# Reworking a Nanobody's Contacts on a Bacillaceae SLAP Domain

The target is a SLAP domain-containing protein from Bacillaceae, and the binder is a nanobody, a single antibody domain that reaches its target mainly through three loops, CDR1 to CDR3. No laboratory measurement stands behind what follows: the structures and the effects on binding are all computational predictions. Residues are numbered sequentially along each chain, not by an antibody scheme.

Target sequence: MQNLTFESAWSKTISNKDRKQIERAFSDAVFDTVNSIYLSPLWQAINHKNHLLITVLIHNTTQQDLSFHNTKMRYIEGNQIVAEHSFTIPSLVIEPQTSMPWTFIFPVDSMRIRAALKNGKLEIVDSE

Starting nanobody sequence: QVQLQESGGGLVQPGGSLRLSCAASGLISSDNYMSWYRQAPGKERELVATTTLTGSSTQYADSVKGRFTISRDNAKNTVSLQMNSLKPEDTAVYYCNLFLESGGRFSQYWGQGTQVTVSS

Co-folded model of the target and the binder:
């Protein structure tokens, strides 16, 4: 059974509105196959330093911990890659059968084009 | 939970001045910035001005540069927008926005808006 959890700082400060949106995304999530990683979009913004902030609900449907070490991620709008960056986040470990929200911050130099902030999708890029 | 309250709107003639204020309650000690947006009838909401927590960086829409000044008083948890040389085109509902960013999370908060009307 998939569980929804929040990192401790998240649970202390999250607004009721944001929590309800995340809970709705969790209850609405559908997985084509189990034993994979899925990212449900939640919200996005550009901050005052022009960084692209992408918040997603991360679904670990596998039997292994999910961690981020030099993990390449790509933000796409339509058919265009808007940004691509490799993330190392030691504090973020997602247990098996666990969903957790998180914001990925893309620095300015990782941007290929201007984000429209419409119909975007975040992906983990497999490397071989 | 953070709440924002705008004040200072009103009716003013072209060339006049107004000062908007926004008070934040429920302060969070994370990196943040405050902004003013406006929405005229039939138009999309647009950014007017932004300032950081320390006031070290400010940005303005081209249409208001030289006429509007954003300032922030962290002791009172307020942000202000001094609007000078007002034009009919500045007529809109003005909204205060707070952007919080901390440790893998961000949130935005909006006020209810204050009406500014510039007409002769």
């Amino acid at each position: 059974m998939q569980n929804l959890t929040f990192e401790s700082a998240w649970s202390k400060t999250i607004s009721n509105k944001d929590r309800k949106q995340i809970e709705r995304a969790f209850s609405d999530a559908v997985f084509d196959t189990v034993n994979s990683i899925y990212l449900s979009p939640l919200w996005q913004a550009i901050n005052h330093k022009n960084h692209l902030l992408i918040t997603v609900l991360i679904h670990n449907t596998t039997q292994q911990d999910l961690s981020f070490h030099n993990t390449k991620m790509r933000y796409i709008e339509g058919n265009q890659i808007v940004a691509e960056h490799s993330f190392t986040i030691p504090s973020l470990v997602i247990e098996p059968q666990t969903s957790m929200p998180w914001t990925f911050i893309f620095p300015v130099d990782s941007m290929r084009i201007r984000a429209a902030l419409k119909n975007g999708k975040l992906e983990i890029v497999d490397s071989e | 939970q953070v709440q924002l309250q705008e004040s200072g709107g009103g009716l003013v003639q072209p060339g006049g001045s107004l000062r908007l204020s926004c008070a934040a309650s429920g302060l969070i000690s994370s990196d943040n910035y405050m902004s003013w947006y406006r929405q005229a009838p039939g138009k999309e909401r647009e950014l007017v001005a932004t300032t950081t927590l320390t006031g070290s960086s400010t940005q303005y829409a081209d249409s208001v540069k030289g006429r509007f000044t954003i300032s922030r008083d962290n002791a009172k948890n307020t942000v202000s927008l001094q609007m000078n040389s007002l034009k009919p085109e500045d007529t809109a509902v003005y909204y205060c926005n707070l952007f919080l960013e901390s440790g893998g999370r961000f949130s935005q908060y909006w006020g209810q808006g204050t009406q500014v009307t510039v007409s002769s």

The site poses a mixed chemical problem. The target offers greasy and aromatic surface at Trp10, Trp43, Leu53 and Trp102, but polar groups such as Thr13, Gln21 and Asn47 lie among them, and Asp18 carries a negative charge. A binder has to cover the first kind of surface without leaving the second unsatisfied.

The starting nanobody answers mostly with CDR3. Its Phe106 packs against the target's Trp43, Gln44, Ala45, Leu53 and Thr103, and its backbone hydrogen-bonds to Trp43. Phe99 covers target Ala45, Asn47 and Leu53, while Glu101 hydrogen-bonds to Asn47. Arg105 lies on Trp10 and hydrogen-bonds to Thr13. From the other loops, Tyr33 (CDR1) and Thr52 (CDR2) rest against target His48. Each question below changes the current lead, meaning the best design so far.

## 1. Gly104Thr and Arg105Phe

Q: Two neighbours in CDR3 change together: Gly104Thr gives a bare position a side chain, and Arg105Phe swaps a charged chain for an aromatic one. What happens to predicted binding?

A: Predicted binding is improved, and both changes are carried forward. Arg105 had packed on the target's Trp10 and hydrogen-bonded to Thr13; Phe105 packs on both. Thr104 keeps the backbone hydrogen bonds to target Trp10 and Thr103 that Gly104 made, and its side chain adds packing on Trp102. A likely reason is the extra nonpolar contact beside two tryptophans, though the pair was not separated.

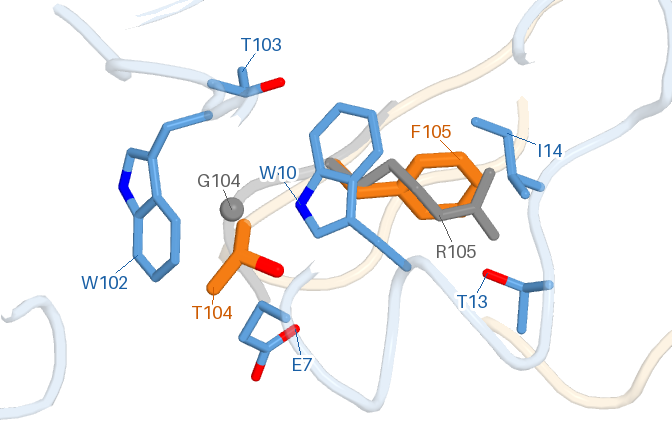
Gly104Thr and Arg105Phe in close-up, with the old side chains gray, the new ones orange and the target's residues, including Trp10, Thr13 and Trp102, blue. Only one of the repeated predictions is pictured each time, with dashes for its possible hydrogen bonds; the text goes by what most predictions agree on, which may be fewer bonds.

## 2. Tyr33His and Phe106Ile

Q: In CDR1, Tyr33His replaces a phenol ring with a smaller, more polar one. In CDR3, Phe106Ile replaces an aromatic ring with a branched aliphatic chain. How does this variant compare?

A: It is expected to be a much weaker binder, so the current lead stays. In the lead, Tyr33 packs on target His48, and Phe106 covers Trp43, Gln44, Ala45, Leu53 and Thr103. With both replaced, the model no longer settles on a reliable placement, so there are no new contacts to interpret. Losing the broad, flat ring at 106 may be the heavier cost, but the two changes came together.

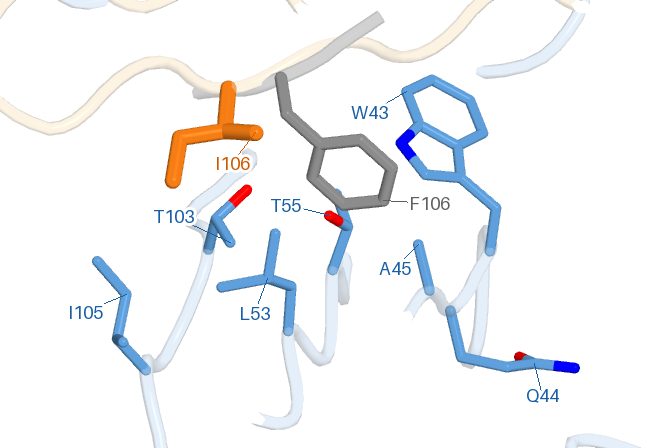
Phe106Ile in close-up, with target residues including Trp43, Ala45, Leu53 and Thr103.

## 3. Phe105Leu and Tyr109Arg

Q: Phe105Leu keeps a greasy side chain but removes the ring. Tyr109Arg puts a positive charge near the end of CDR3. Does the variant gain or lose?

A: The modelled interaction gets weaker, and the current lead stays. Leu105 still packs on target Trp10 and Thr13 and also reaches Ile14, while Arg109 hydrogen-bonds to Ser15, which Tyr109 only brushed. Against these gains, Gln1 loses its packing on target Ser15, Glu101 its packing on Leu53, and Thr104 its backbone hydrogen bond to Trp10. Those losses plausibly outweigh the new contacts, but which change causes them is unclear.

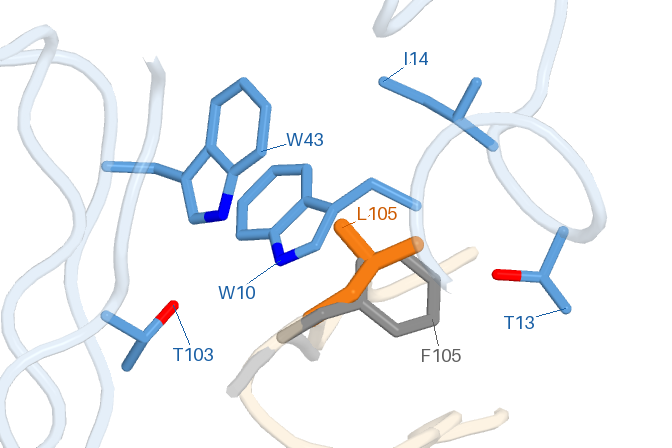
Phe105Leu in close-up, with target residues including Trp10, Thr13 and Ile14.

## 4. Tyr33Phe, Phe105His and Ser107Gln

Q: Tyr33Phe removes a hydroxyl, Phe105His makes an aromatic position more polar, and Ser107Gln lengthens a polar side chain. Where does the trio land?

A: It comes out behind in the prediction, so none of the three is kept. Phe33 packs on target Asn47 as well as His48, and His105 still packs on Trp10 and Thr13 while gaining a hydrogen bond to Thr13. The clearest loss is at 107: Ser107 hydrogen-bonds to the target's Asp18, whereas Gln107 bonds to the backbone of Thr13 and packs on Ile14. Leaving charged Asp18 without that partner may explain part of the result.

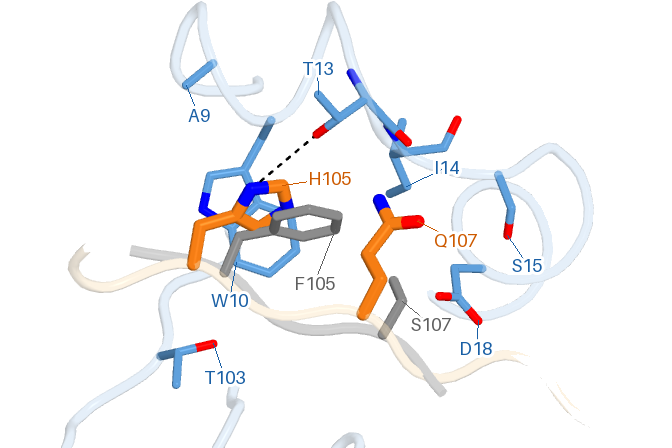
Phe105His and Ser107Gln in close-up, with target residues including Trp10, Thr13 and Asp18.

## 5. Ser57Leu and Phe106Asn

Q: Ser57Leu places a greasy side chain in CDR2, at a position with no steady target contact. Phe106Asn puts a small polar amide where a ring had been. What does the model make of it?

A: Predicted binding is much weaker, and the current lead stays. The complex loses its dependable pose, so nothing can be read from Leu57 or Asn106 directly. Phe106 sits among target Trp43, Ala45 and Leu53, and a polar amide is poorly suited to such nonpolar surroundings. That is a reasonable inference for 106, although Leu57 may contribute too.

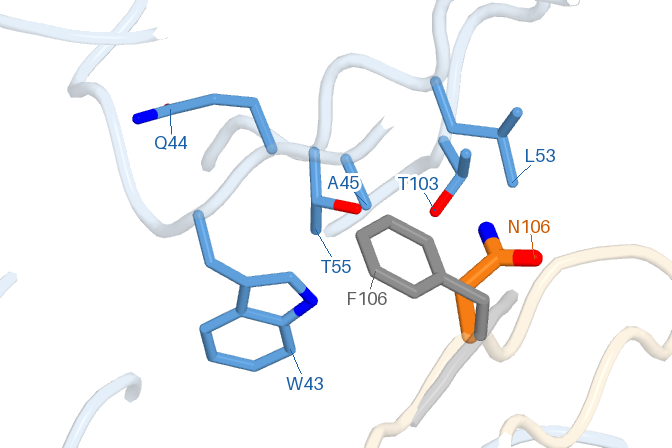
Phe106Asn laid onto the earlier design's pose, with target residues including Trp43, Ala45 and Leu53.

## 6. Thr52Gln and Thr104Ile

Q: Thr52Gln lengthens a polar residue in CDR2, and Thr104Ile trades a hydroxyl for more hydrocarbon in CDR3. Does either direction pay?

A: Predicted binding is essentially unchanged, so the current lead stays. Thr52 packs on target His48, a contact Gln52 does not hold. Ile104 packs on Glu7, Trp10 and Trp102 and keeps backbone hydrogen bonds to Trp10 and Thr103. Tyr109 also gains packing on Ser15. The contacts lost and gained may roughly cancel.

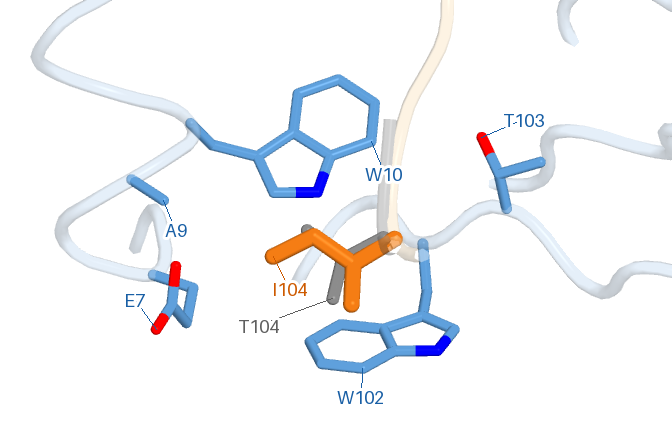
Thr104Ile in close-up, with target residues including Glu7, Trp10 and Trp102.

## 7. Thr104Ser and Phe105Ser

Q: Thr104Ser trims a methyl group, and Phe105Ser removes a whole ring. Can two small hydroxyl side chains stand in for the larger pair?

A: The prediction puts this variant about level with the current lead, which stays. Ser104 keeps the packing on target Trp102 and the backbone bonds to Trp10 and Thr103, and its side chain adds hydrogen bonds to Glu7 and Trp10. Ser105 still touches Trp10 but gives up Thr13. Tyr109 again picks up Ser15. New polar contacts at 104 may offset the packing lost at 105.

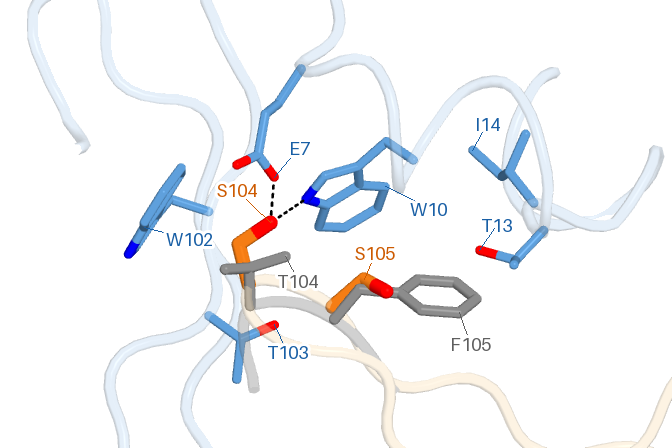
Thr104Ser and Phe105Ser in close-up, with target residues including Glu7, Trp10, Thr13 and Trp102.

## 8. Thr52Ser and Phe106Met

Q: Thr52Ser is a small trim in CDR2. Phe106Met exchanges a rigid ring for a flexible, still greasy chain. Is hydrophobic character enough at 106?

A: The modelled interaction gets far weaker, and the current lead stays. No trustworthy arrangement of the complex emerges, so the fate of Thr52's contact with target His48, or of Phe106's broad packing, cannot be traced. If position 106 is responsible, a flexible chain seems a poor substitute for an aromatic ring there, even a nonpolar one.

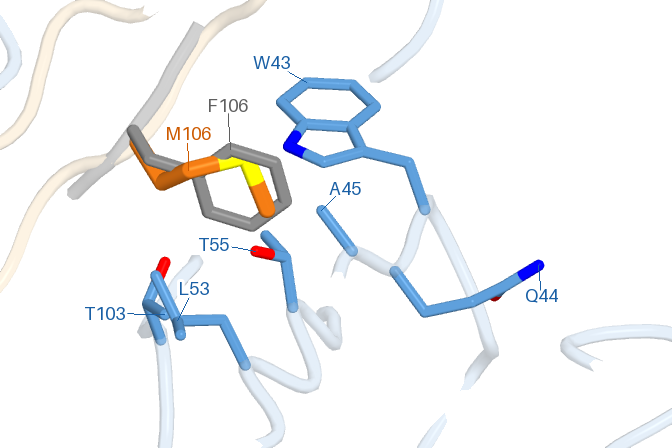
Phe106Met in close-up, with target residues including Trp43, Ala45, Leu53 and Thr103.

## 9. Thr104Ser and Ser107Arg

Q: Thr104Ser returns, now beside Ser107Arg, which places a long, positively charged side chain near the target's Asp18. What does the combination do?

A: This variant comes out ahead in the prediction, and both changes join the current lead. Ser107 had made a hydrogen bond to Asp18; Arg107 makes a salt bridge with it, packs on Trp43 and hydrogen-bonds to Gln21. Ser104 adds side-chain hydrogen bonds to target Glu7 and Trp10. Elsewhere, Thr50 takes up packing on His48 as Thr52 lets go, and Gln1 leaves Ser15. Opposite charges meeting at Asp18 are a likely source of the gain, though Ser104 may share in it.

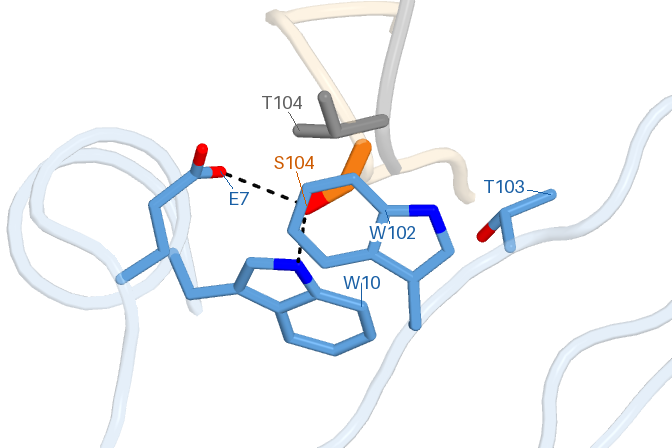
Thr104Ser in close-up, with target residues Glu7, Trp10, Trp102 and Thr103.

## 10. Glu101Tyr and Arg107Ile

Q: Both changes remove a charge from CDR3: Glu101Tyr brings in an aromatic ring, and Arg107Ile a greasy branched chain. How does the variant fare?

A: It is expected to be a far weaker binder, and the current lead stays. In the lead, Glu101 sits close to target Asn47, while Arg107 pairs with Asp18, packs on Trp43 and hydrogen-bonds to Gln21. The model cannot place the altered nanobody with confidence. Isoleucine has no charge to offer Asp18, which probably hurts, but the share owed to Tyr101 remains unknown.

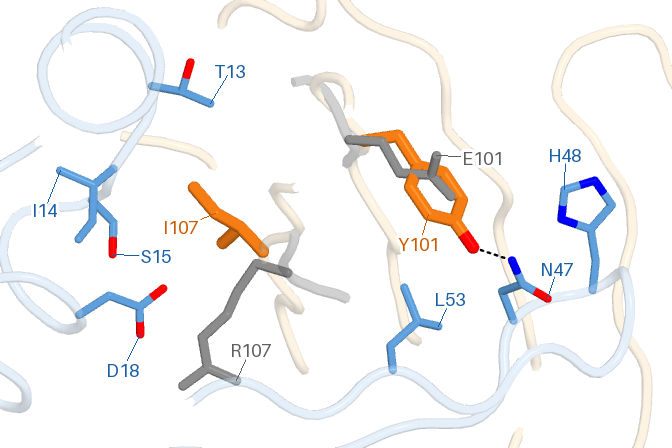
Arg107Ile and Glu101Tyr in close-up, with target residues including Asp18, Asn47 and Leu53.

## 11. Tyr33Ser, Ser104Tyr and Phe106Tyr

Q: Tyr33Ser strips the ring from CDR1, Ser104Tyr puts a large ring at a small position, and Phe106Tyr adds only a hydroxyl to an existing ring. What is the combined effect?

A: Predicted binding is reduced, and by a wide margin, so the current lead stays. Again there is no dependable pose to inspect. The lead relies on Tyr33 against target His48, on Ser104 bonding to Glu7 and Trp10, and on Phe106 among Trp43, Ala45 and Leu53. Tyrosine's bulk at 104 and its added polarity at 106 are both plausible problems, and this variant cannot tell them apart.

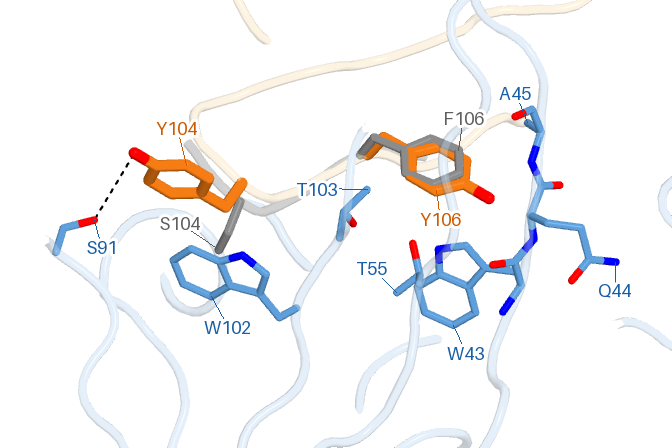
Phe106Tyr and Ser104Tyr in close-up, with target residues including Trp43, Ala45, Trp102 and Thr103.

## 12. Phe99Leu and Phe106Met

Q: Phe99Leu and Phe106Met replace two CDR3 rings with aliphatic chains, leaving both positions nonpolar. Does the patch survive?

A: The variant falls far behind in the prediction, and the current lead stays. Phe99 packs on target Ala45, Asn47 and Leu53, and Phe106 shares Ala45 and Leu53 with it. Without the two rings, the model finds no binding arrangement it can stand behind. The loss of aromatic surface is the likely reason, though the result does not show how much Phe99 matters by itself.

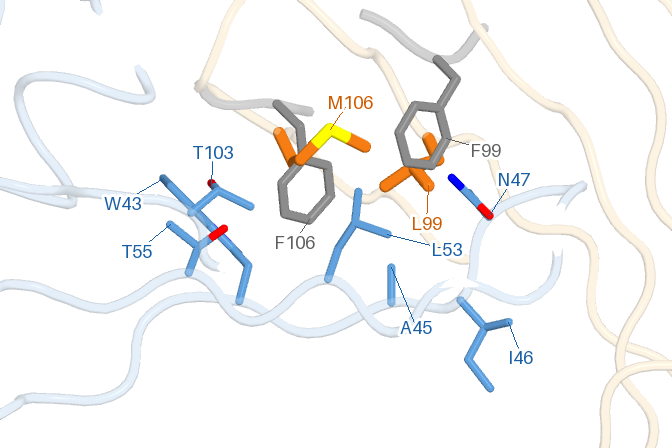
Phe106Met and Phe99Leu in close-up, with target residues including Trp43, Ala45, Asn47 and Leu53.

## 13. Thr52Ser, Ser57Asp and Gly103Pro

Q: Three positions without steady target contacts change: Thr52Ser trims CDR2, Ser57Asp adds a negative charge there, and Gly103Pro stiffens CDR3. Can changes at such positions matter?

A: The modelled interaction gets stronger, and all three changes are carried forward. The direct contacts explain little of this. Ser52 still has none, Asp57 comes only close to target His48 and Lys49, and Pro103 lies lightly near Trp102, Thr103 and Ile105. Ser104 even loses its side-chain hydrogen bond to Trp10, and Arg107 its bond to Gln21. Proline is more rigid than glycine, so a steadier loop is one possible reason.

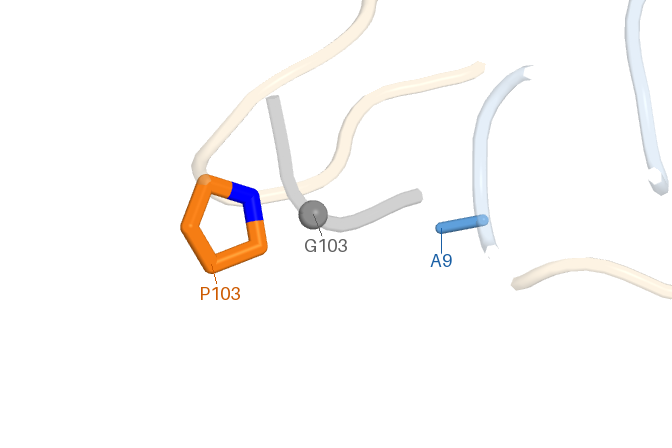
Gly103Pro in close-up, with the target's Ala9.

## 14. Ser29Phe and Leu100Arg

Q: Ser29Phe puts a large ring in CDR1, and Leu100Arg a long charged chain in CDR3. Neither original residue holds the target. Does reaching further help?

A: It is expected to be a weaker binder, so the current lead stays. Phe29 finds no steady contact, but Arg100 packs on target Thr13 and Glu101 gains packing on Ile105. The contacts grow while the prediction worsens, so they do not explain the result.

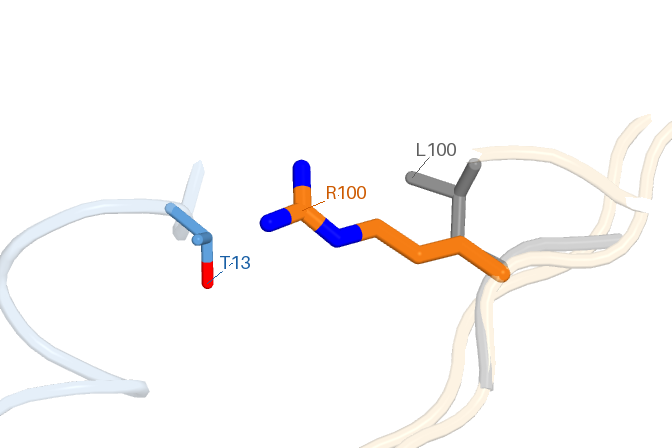
Leu100Arg in close-up, with the target's Thr13.

## 15. Leu100Arg and Ser102Gly

Q: Leu100Arg appears again, this time with Ser102Gly, which removes a small side chain close to the target's Ile105. Is the outcome any different?

A: Predicted binding stays about the same, and the current lead is kept. Arg100 now hydrogen-bonds to the backbone of target Thr13, while Gly102 remains as lightly placed near Ile105 as Ser102 was. One added hydrogen bond seems to bring no visible benefit, perhaps because it lies at a polar spot already in contact with Phe105.

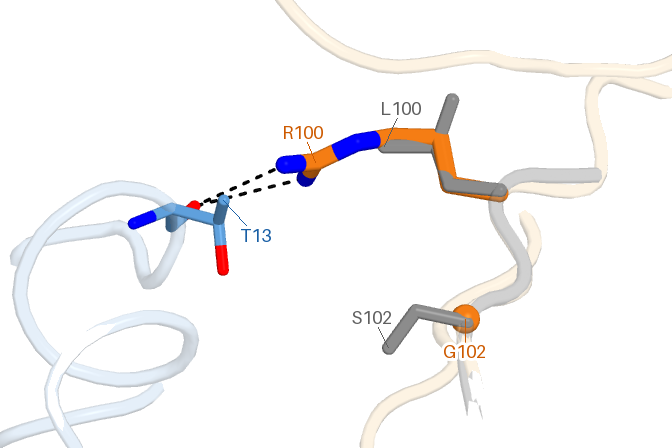
Ser102Gly and Leu100Arg in close-up, with the target's Thr13.

## 16. Phe105Tyr and Arg107Tyr

Q: Phe105Tyr adds a hydroxyl to a ring, and Arg107Tyr exchanges a positive charge for an aromatic side chain. Can more aromatic contact replace the charge?

A: The variant comes out behind in the prediction, and the current lead stays. Tyr105 packs on target Ala9, Trp10 and Thr13; Tyr107 packs on Trp10, Thr13, Ile14 and Trp43 and hydrogen-bonds to Thr13. Yet the salt bridge to Asp18 is gone, and so is another between the nanobody's framework Glu44 and target Arg114. The lost charge pairing probably outweighs the added packing.

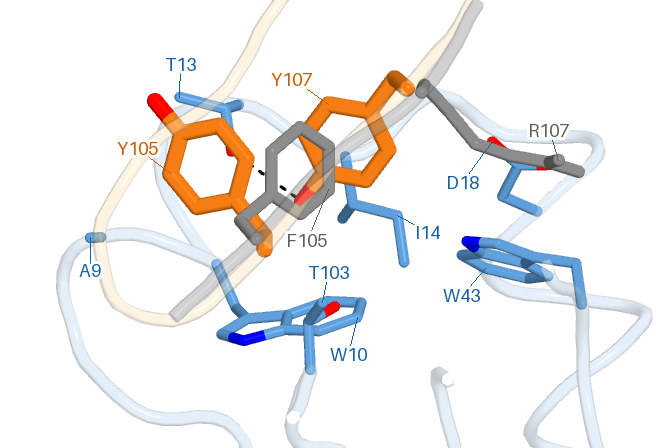
Arg107Tyr and Phe105Tyr in close-up, with target residues including Trp10, Thr13, Asp18 and Trp43.

## 17. Tyr33Thr and Arg107Lys

Q: Tyr33Thr replaces a ring with a small polar chain, while Arg107Lys keeps the positive charge in a different shape. Is the charge sufficient?

A: Predicted binding is weaker, and the current lead stays. Lys107 preserves the salt bridge with target Asp18 and the packing on Trp43, and Thr33 still touches His48. The listed contacts thus look the same as before. Threonine offers less surface than tyrosine, which may matter, but a cost from lysine cannot be excluded.

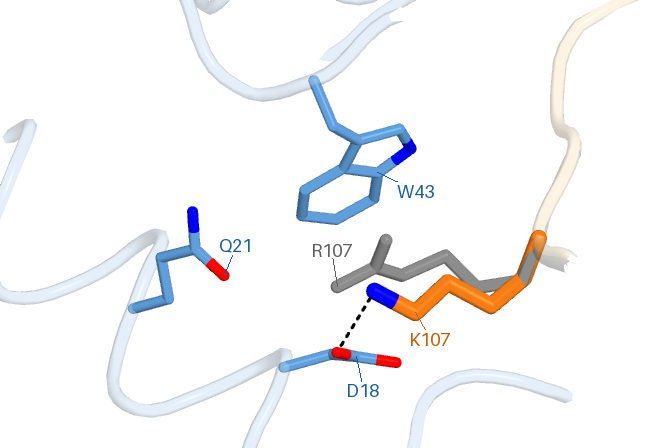
Arg107Lys in close-up, with the target's Asp18, Gln21 and Trp43.

## 18. Thr54Ser, Leu100Arg and Ser102Gly

Q: Leu100Arg and Ser102Gly return with Thr54Ser, a small trim at a CDR2 position without steady target contact. Does the third change shift the balance?

A: The prediction shows no meaningful difference from the current lead, which stays. Ser54 makes no steady contact, Arg100 hydrogen-bonds to the backbone of target Thr13, and Gly102 stays loosely near Ile105. Since residue 54 does not hold the target before or after, a neutral result is unsurprising.

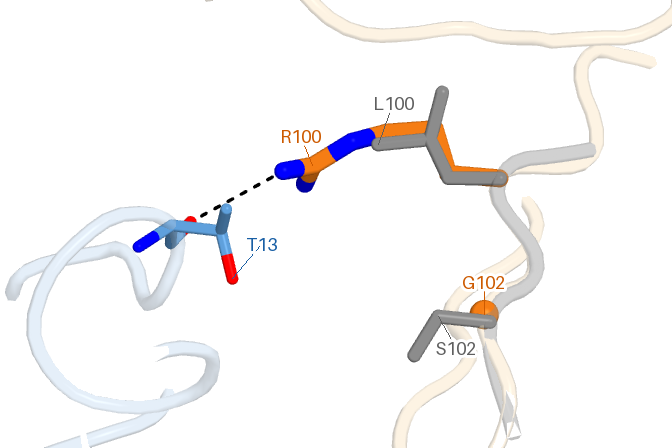
Leu100Arg and Ser102Gly in close-up, with the target's Thr13.

## The resulting design

The best design is the lead formed with Thr52Ser, Ser57Asp and Gly103Pro, on top of Ser104, Phe105 and Arg107. It is predicted to bind far more strongly than the starting nanobody, and its modelled interface is confident.

Final nanobody sequence: QVQLQESGGGLVQPGGSLRLSCAASGLISSDNYMSWYRQAPGKERELVATTSLTGSDTQYADSVKGRFTISRDNAKNTVSLQMNSLKPEDTAVYYCNLFLESPSFFRQYWGQGTQVTVSS

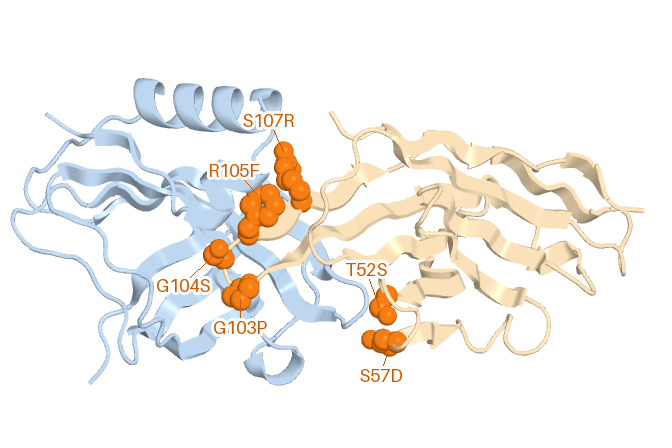
The whole final complex, with the target pale blue, the binder pale orange and the side chains that differ from the start shown as orange spheres.

## What this target wants from a binder

The predictions favor a CDR3 that combines aromatic packing with one well-placed positive charge. Phe106 is the most consistent signal: isoleucine, asparagine, methionine and tyrosine all accompany a large predicted loss, though always alongside another change. Phe99 covers the same nonpolar patch and is best kept, on thinner evidence.

At 107, the target's Asp18 favors arginine. Glutamine, isoleucine and tyrosine all give up the pairing with Asp18 in variants that fall behind or lose their pose. Lysine keeps the pairing, but its variant is still predicted to be weaker, with Tyr33 changed too.

Position 104 suits a small side chain that can hydrogen-bond, such as serine, while the backbone there holds Trp10 and Thr103. Isoleucine is tolerated in one pairing; tyrosine appears only in a failing trio. At 105, phenylalanine packs well on Trp10 and Thr13, but serine held level when paired with Ser104, so the ring looks helpful rather than essential. Tyr33 is worth keeping against His48, since every variant that replaces it is predicted to be weaker, though never by that change alone.

Around this core, Ser52, Asp57 and Pro103 help as a group, for reasons the contacts leave open. Changes at 54, 100 and 102 can be neutral. What to avoid is removing the ring at 106, leaving Asp18 without a positive partner, or assuming that every new contact improves the prediction.